Mutations at the interface of a nanobody and UPF0434 protein GX714_00195

The target is the bacterial UPF0434 protein GX714_00195, with the sequence: MLNEELLAILACPACKSKVELVADRWLVCQNAECRRKYPIRDEIPIMLVEEGTKYIDVSPEDIAGMEP

The starting binder is a nanobody, numbered sequentially along its chain: QLQLVESGGGLVQAGGSLRLSCTASGSTDSSGWFRQGPGKEREFVASIITGDGVMYYVDSVKGRFTISRDNAKNTLYLQMNSLKSEDTAVYYCAAINFYGERFYAHWGKGTRVTVSS

Predicted structure:
């Protein structure tokens, strides 16, 4: 389960860069060359490269309003 | 299961230094240090992100503590300099590994650091 203190050490499964929580429902990779976003469903982050790849071209502003 | 063992804690005078180690039984995807002082909630201290090697620190330790990793030894370090009494705490290492669509967090048992005036 996702814990707020663990966010401080959480890394993108693709590029291993830091992720940021957005709208309490998305983990957004902070590497501009990666741009993957990972949905949180039922408090469970889906930290799969294939899942994150689906959202590469969605802006961080647009991802905040999307249903994970 | 991944095992994390901290060492290097002890009693030290204010202004002194200690180096903490956290040895993992295997490789980790990300890792960091936390601490819990007397009567306080556990707080983040420092992390090192594997992909770009970027290091993060809580403001109260910035400039005094340095996190590093020796990947050949699966060992995470925390060099603590200019120690203050408010650094007194049990220090924990934590690590994350990814397995399939989920990740697992692993915690060590902690090593006690006491800073005396």
């Amino acid at each position: 389960m996702l814990n707020e203190e663990l966010l401080a050490i959480l890394a993108c499964p693709a590029c291993k860069s830091k992720v940021e929580l957005v709208a309490d429902r998305w983990l957004v990779c902070q590497n501009a060359e990666c741009r993957r976003k990972y949905p949180i469903r039922d408090e469970i982050p889906i930290m799969l490269v294939e899942e994150g790849t689906k959202y590469i071209d969605v802006s961080p502003e647009d991802i905040a309003g999307m249903e994970p | 299961q991944l095992q994390l063992v901290e060492s290097g804690g002890g009693l030290v005078q204010a202004g002194g230094s200690l180096r903490l180690s956290c040895t993992a039984s295997g490789s980790t995807d990300s890792s960091g240090w936390f601490r819990q002082g007397p009567g306080k909630e556990r707080e983040f201290v420092a992390s090192i992100i594997t992909g770009d090697g970027v290091m993060y620190y809580v403001d109260s330790v910035k400039g005094r503590f340095t996190i590093s990793r020796d990947n050949a030894k699966n060992t995470l370090y925390l060099q603590m300099n200019s120690l203050k009494s408010e650094d007194t705490a049990v220090y924990y290492c934590a690590a994350i590994n990814f397995y399939g669509e989920r990740f697992y967090a692993h915690w060590g048992k902690g090593t006690r650091v006491t800073v005396s005036s």

Every structure and outcome here reflects a computational prediction of the interface, not a laboratory measurement.

The first variant, D29M/S47Q/F103R, ranks far worse than the starting design, which remains the incumbent. In the original binder, D29 forms a salt bridge with target K16, S47 hydrogen-bonds to the backbone of target A8, and F103 rests against target L10, P45 and M47. The variant cannot be placed reliably. Arginine probably suits that nonpolar patch poorly, though any of the mutations could be responsible.

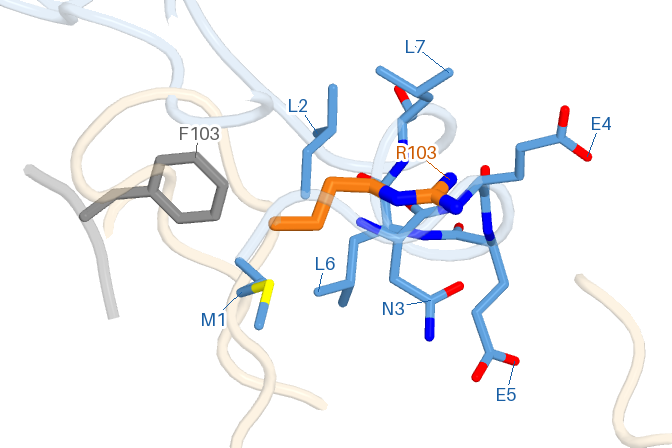
F103R is overlaid on the earlier pose near target E5 and L6, with the old side chain gray, the new one orange and target residues blue. The close-ups each come from a single predicted structure, whose polar contacts are dashed; only those that persist from model to model count as bonds in the text.

For D52S/A95G/E101S, the predicted effect is negative. Binder D52 and A95 only graze the target, whereas E101 makes a backbone-to-backbone hydrogen bond with target M47 and leans on target L48. Serine could in principle keep that bond, but no dependable arrangement emerges, leaving the cause unclear.

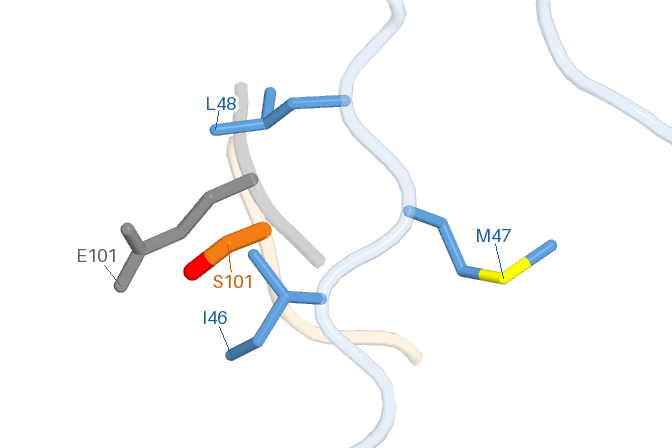
E101S is shown beside target I46, M47 and L48.

S30I/S47M/T50Y gives a predicted loss. The binder's S30 and S47 hydrogen-bond to the target backbone at I9 and A8, respectively, and its T50 brushes target K16. Enlarging all three side chains at once may crowd this surface, but the variant's position is too uncertain to tell.

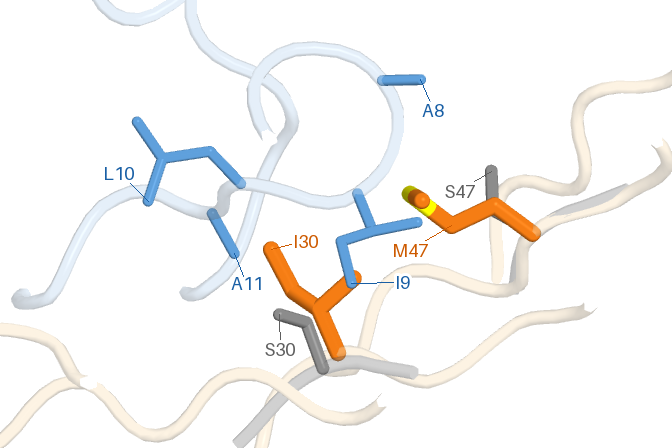
S47M and S30I are overlaid on the earlier pose near target A8 and I9.

S47V/I49Q/G51Y ranks worse than the incumbent. Valine lacks the hydroxyl of binder S47, while the other mutations alter I49, which lies against target S17, and G51, whose backbone bonds to that of target K16. Glycine may permit a loop shape that tyrosine resists, although the new contacts cannot be assigned with confidence.

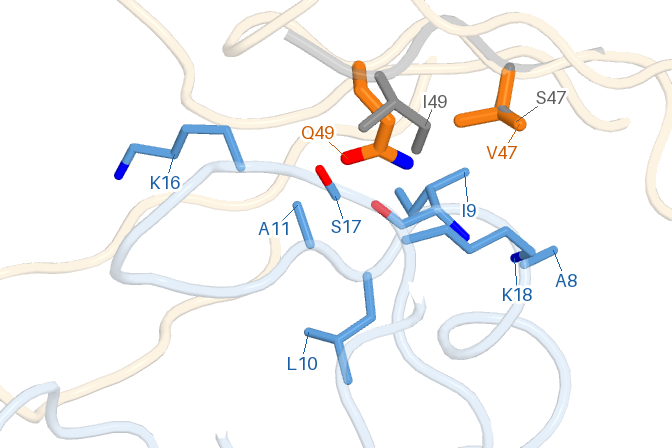
I49Q and S47V are overlaid on the earlier pose near target A8, I9 and S17.

With T50D/F103P/A105L, there is a large predicted gain, and this variant becomes the incumbent. Binder P103 keeps the phenylalanine's contacts with target L10, P45 and M47 and adds target L6. Binder L105 reaches target E5 as well as L6, while D50 has no persistent partner. The compact proline ring and longer leucine plausibly fit the nonpolar surface where the target's helix meets its loops, though neither is tested alone. The gain comes despite the loss of the bond from binder S47 to target A8.

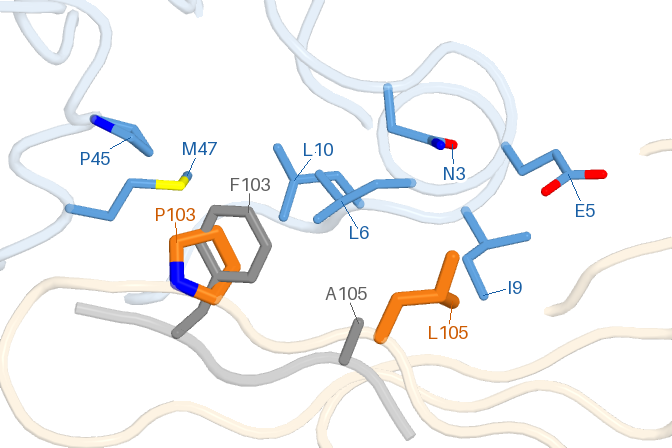
F103P and A105L appear with target E5, L6, L10, P45 and M47.

The predicted effect of I49Q/G51D/F98L is negative. Binder Q49 touches target A11 and K16, as I49 does in the incumbent, and D51 gains a salt bridge with target K16. However, binder L98 gives up the phenylalanine's contact with target M47 and only skims target L10. The lost aromatic packing may outweigh the new charge pair.

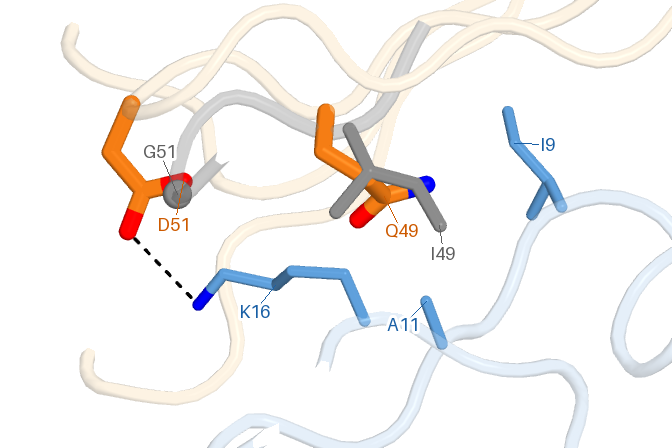
I49Q and G51D appear near target A11 and K16, with the old binder overlaid on the new pose.

I49E/D50Q/E101V ranks better and is carried forward as the incumbent. Binder E49 trades contacts with target A11 and K16 for packing against target S17 and a hydrogen bond to the backbone of target K18, while Q50 stays peripheral. Binder V101 retains the backbone bond to target M47 and the contact with target L48. A polar residue at binder position 49 may suit the loop it faces, and the contacts at 101 evidently need no charge.

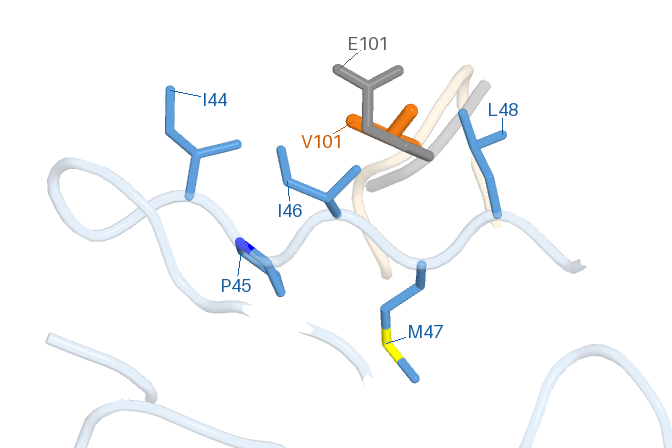
E101V is shown against target residues I44 to L48.

S31M/I96L/V101L is about neutral in the ranking, so the incumbent stays. Binder M31, like the serine, scarcely reaches target I9. Binder L96 keeps target I9 and L10 but loses L6, and binder L101 lies against target I44 and L48 without the backbone bond to M47. New packing elsewhere, including binder F44 against target A8, may offset these losses.

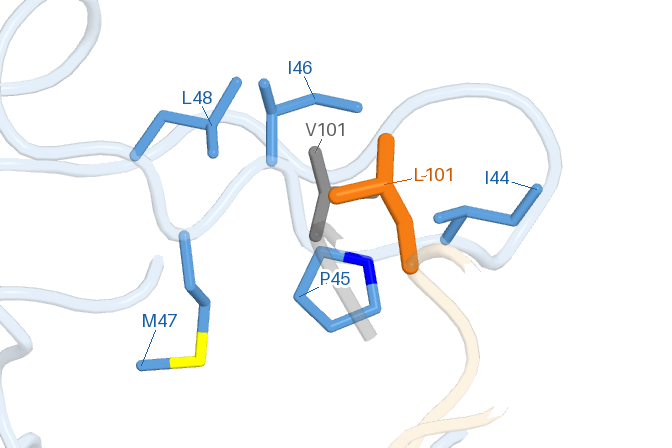
V101L appears with target I44, M47 and L48.

E49N/I96G/P103G brings a large predicted loss. In the incumbent, I96 covers target L6, I9 and L10, P103 spans target L6, L10, P45 and M47, and E49 bonds to target K18. The variant finds no reliable placement. Two glycines remove much of the binder's nonpolar contact surface and may loosen its loop, a likelier cause than the polar exchange at 49.

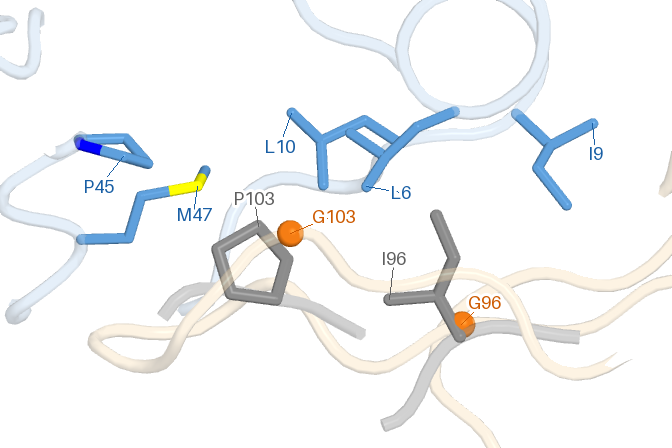
P103G and I96G are overlaid on the earlier pose near target L6, I9, L10 and M47.

For S30V/E49S/Y56E, the predicted effect is negative. Binder V30 loses the serine's hydrogen bond to target I9, S49 bonds to the target backbone at K16 instead of K18, and binder E56 adds a salt bridge with target K18. Farther away, binder V101 loses its backbone bond to target M47, and binder P103 its packing there, which may matter more than the added salt bridge.

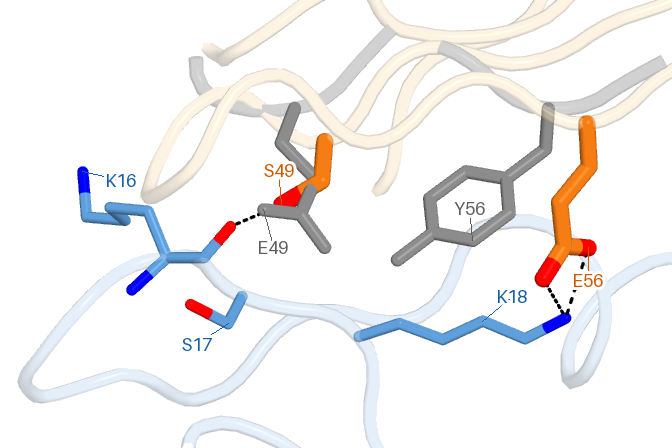
E49S and Y56E are shown beside target K16, S17 and K18.

S30N/G51S/Y56N ranks far worse. Binder N30 preserves the bond to target I9, and S51 gains one to target S17. Yet binder N56 no longer holds target K18 as the tyrosine does, and E49 loses its contacts with target S17 and K18. This suggests that engaging target K18, whose long side chain can lie along an aromatic ring, is worth more than the new hydrogen bond.

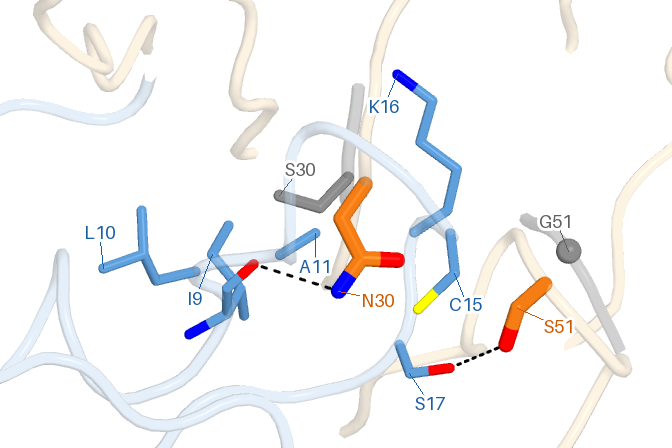
S30N and G51S appear with target I9, A11, K16 and S17.

The variant E49Q/A94N/F98Y shows a large predicted loss. Binder Q49 touches target S17 and K18 without the glutamate's hydrogen bond, N94 remains marginal, and Y98 still meets target M47. Binder F34 and F44 both lose target I9. These changes do not clearly explain so large a drop; asparagine at 94 or the added hydroxyl at 98 may be poorly accommodated.

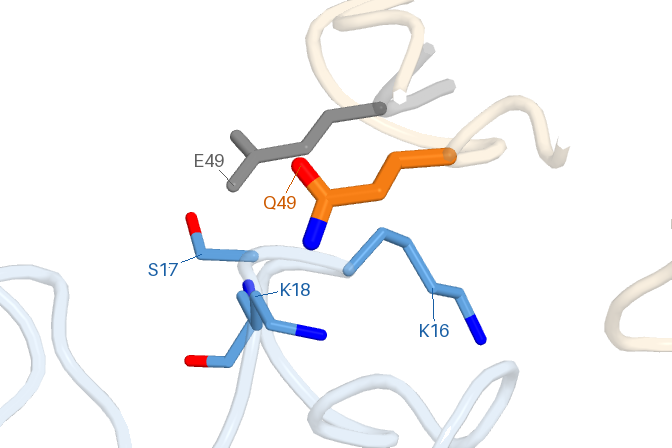
E49Q is shown near target K16, S17 and K18.

S30I/E49N/I96V ranks worse than the incumbent. Binder I30 loses the bond to target I9, while N49 and V96 keep their predecessors' partners. Binder V101 loses its backbone bond to target M47, and P103 no longer rests on that methionine. The smaller valine at 96 might shift how the loop sits, but its contribution is not isolated.

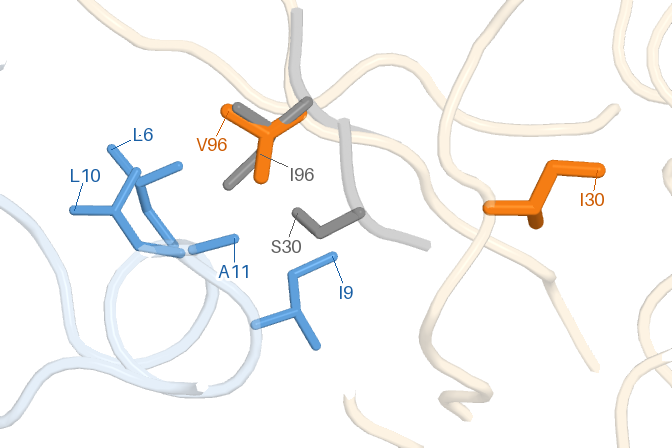
I96V and S30I appear with target L6, I9, L10 and A11.

The predicted effect of S30I/E49Q/V101G is positive, making this variant the incumbent. Binder I30 has no lasting target contact, but Q49 both bonds to the backbone of target K18 and packs against that residue. Binder G101 gives up target L48 while preserving the backbone bond to target M47, which needs no side chain. Elsewhere, binder G51 gains a backbone bond with target K16, F98 reaches target L10, and L105 reaches target I9. Since S30I and E49Q each also occur in poorer variants, glycine may be what lets the interface settle, or the combination may matter.

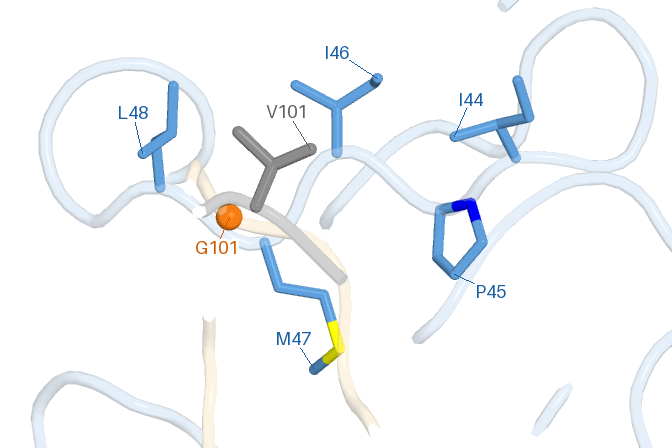
V101G is shown alongside target residues I44 to L48.

G51I/F98I/R102I produces a predicted loss. Binder I51 touches target K16 without the glycine's backbone bond, and the salt bridge from binder D29 to that lysine disappears. Binder I98 retains target M47 but loses target L10 and P13, suggesting that it cannot span the surface as a flat ring does. Binder I102 keeps the arginine's contact with target I44.

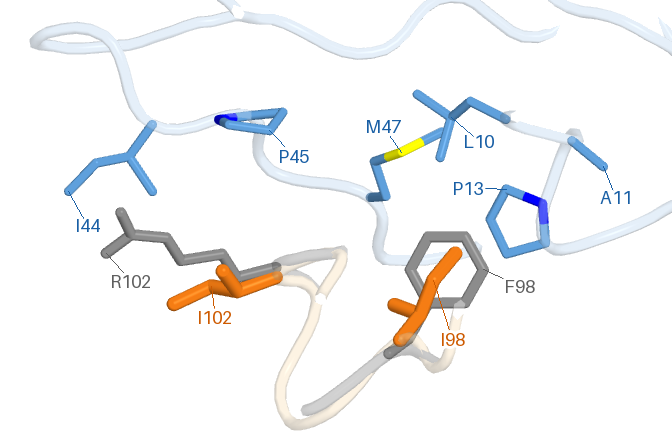
F98I and R102I appear with target L10, P13, I44 and M47.

Q49E/R102S/P103Y ranks far worse. It changes the binder residues holding target K18, target I44 and the nonpolar patch around target L10, and the resulting complex is too uncertain to interpret. Glutamate at 49 is tolerated in an earlier incumbent, so suspicion falls on the shortened side chain at 102 or the bulky, hydroxyl-bearing ring at 103.

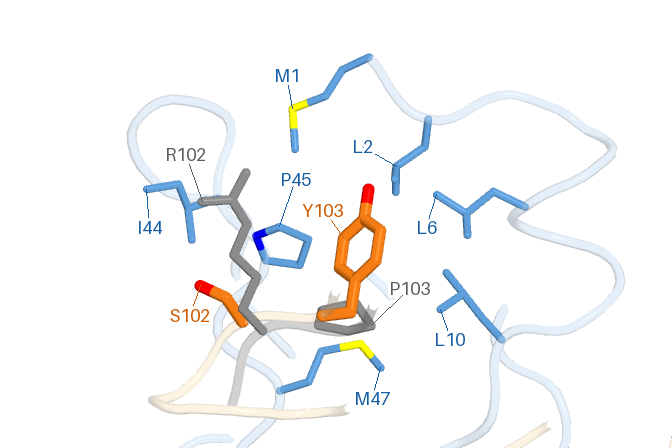
P103Y and R102S are shown with target L6, L10, I44, P45 and M47.

For Y56T/F98M/L105H, the predicted effect is strongly negative. Binder T56 loses target K18, M98 keeps target M47 but not L10 or P13, and binder H105 keeps target L6 but not E5 or I9. The salt bridge between binder D29 and target K16 also goes. Thinner packing at three sites together probably accounts for the drop.

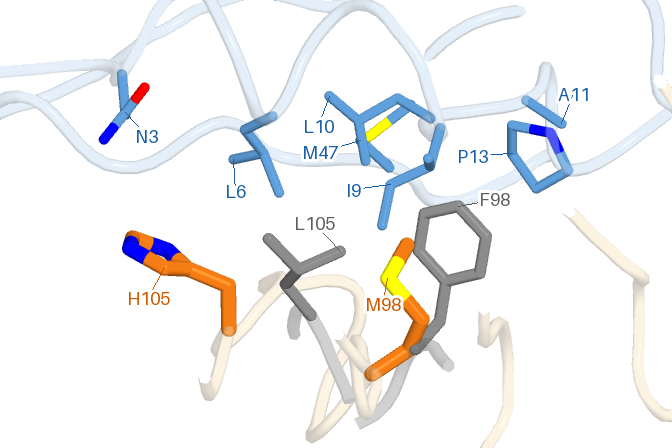
L105H and F98M appear beside target L6, I9, L10, P13 and M47.

A94W/P103L/L105Y results in a large predicted loss. In the incumbent, A94 only grazes target I9, while P103 and L105 sit together against target L6 and its neighbours. No trustworthy placement is found for the variant. All three replacements are larger, so crowding is a reasonable inference.

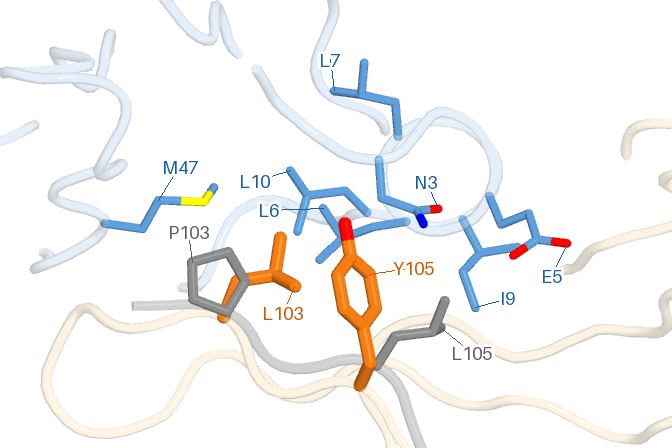
L105Y and P103L are overlaid on the earlier pose near target E5, L6, I9 and L10.

The best design overall is the incumbent established by S30I/E49Q/V101G. Relative to the start it carries S30I/I49Q/T50Q/E101G/F103P/A105L, ranks far better, and has a confidently predicted interface.

Its sequence is: QLQLVESGGGLVQAGGSLRLSCTASGSTDISGWFRQGPGKEREFVASIQQGDGVMYYVDSVKGRFTISRDNAKNTLYLQMNSLKSEDTAVYYCAAINFYGGRPYLHWGKGTRVTVSS

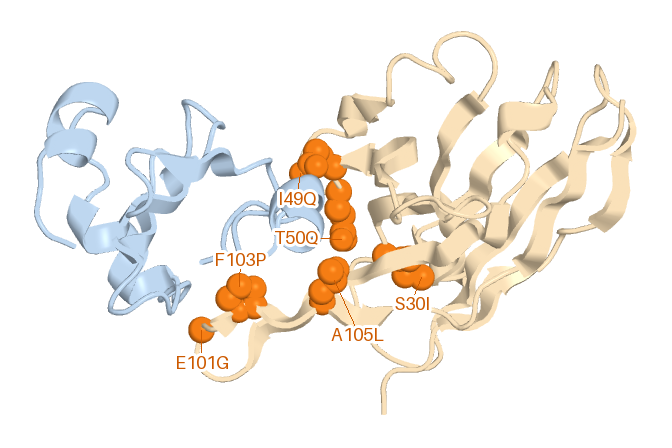
The final complex shows the target in pale blue and the binder in pale orange, with side chains that differ from the start as orange spheres.

The predictions favor a binder that covers target L6, I9, L10, P13, P45 and M47 with closely fitting nonpolar side chains. On the binder, these are a branched aliphatic residue at 96, phenylalanine at 98, proline at 103 and leucine at 105. Beside them, binder position 101 supplies a backbone hydrogen bond to target M47, for which glycine suffices, and R102 lies against target I44. Binder F34 and W107 pack against the target helix and R42 pairs with target E5, although none of these three is varied.

Along the target loop from K16 to K18, the favored binder offers a hydrogen-bonding glutamine or glutamate at 49, glycine at 51 and tyrosine at 56, with its unvaried D29 forming a salt bridge to target K16. The predictions disfavor stripping binder positions 96 and 103 to glycine, putting charge at 103 or tyrosine at 103 or 105, and replacing the aromatic residues at 56 and 98. Extra salt bridges to the target's lysines do not rescue variants that lose packing against target M47. Because every variant combines several mutations, these preferences are inferred from combinations and remain less certain for any single residue.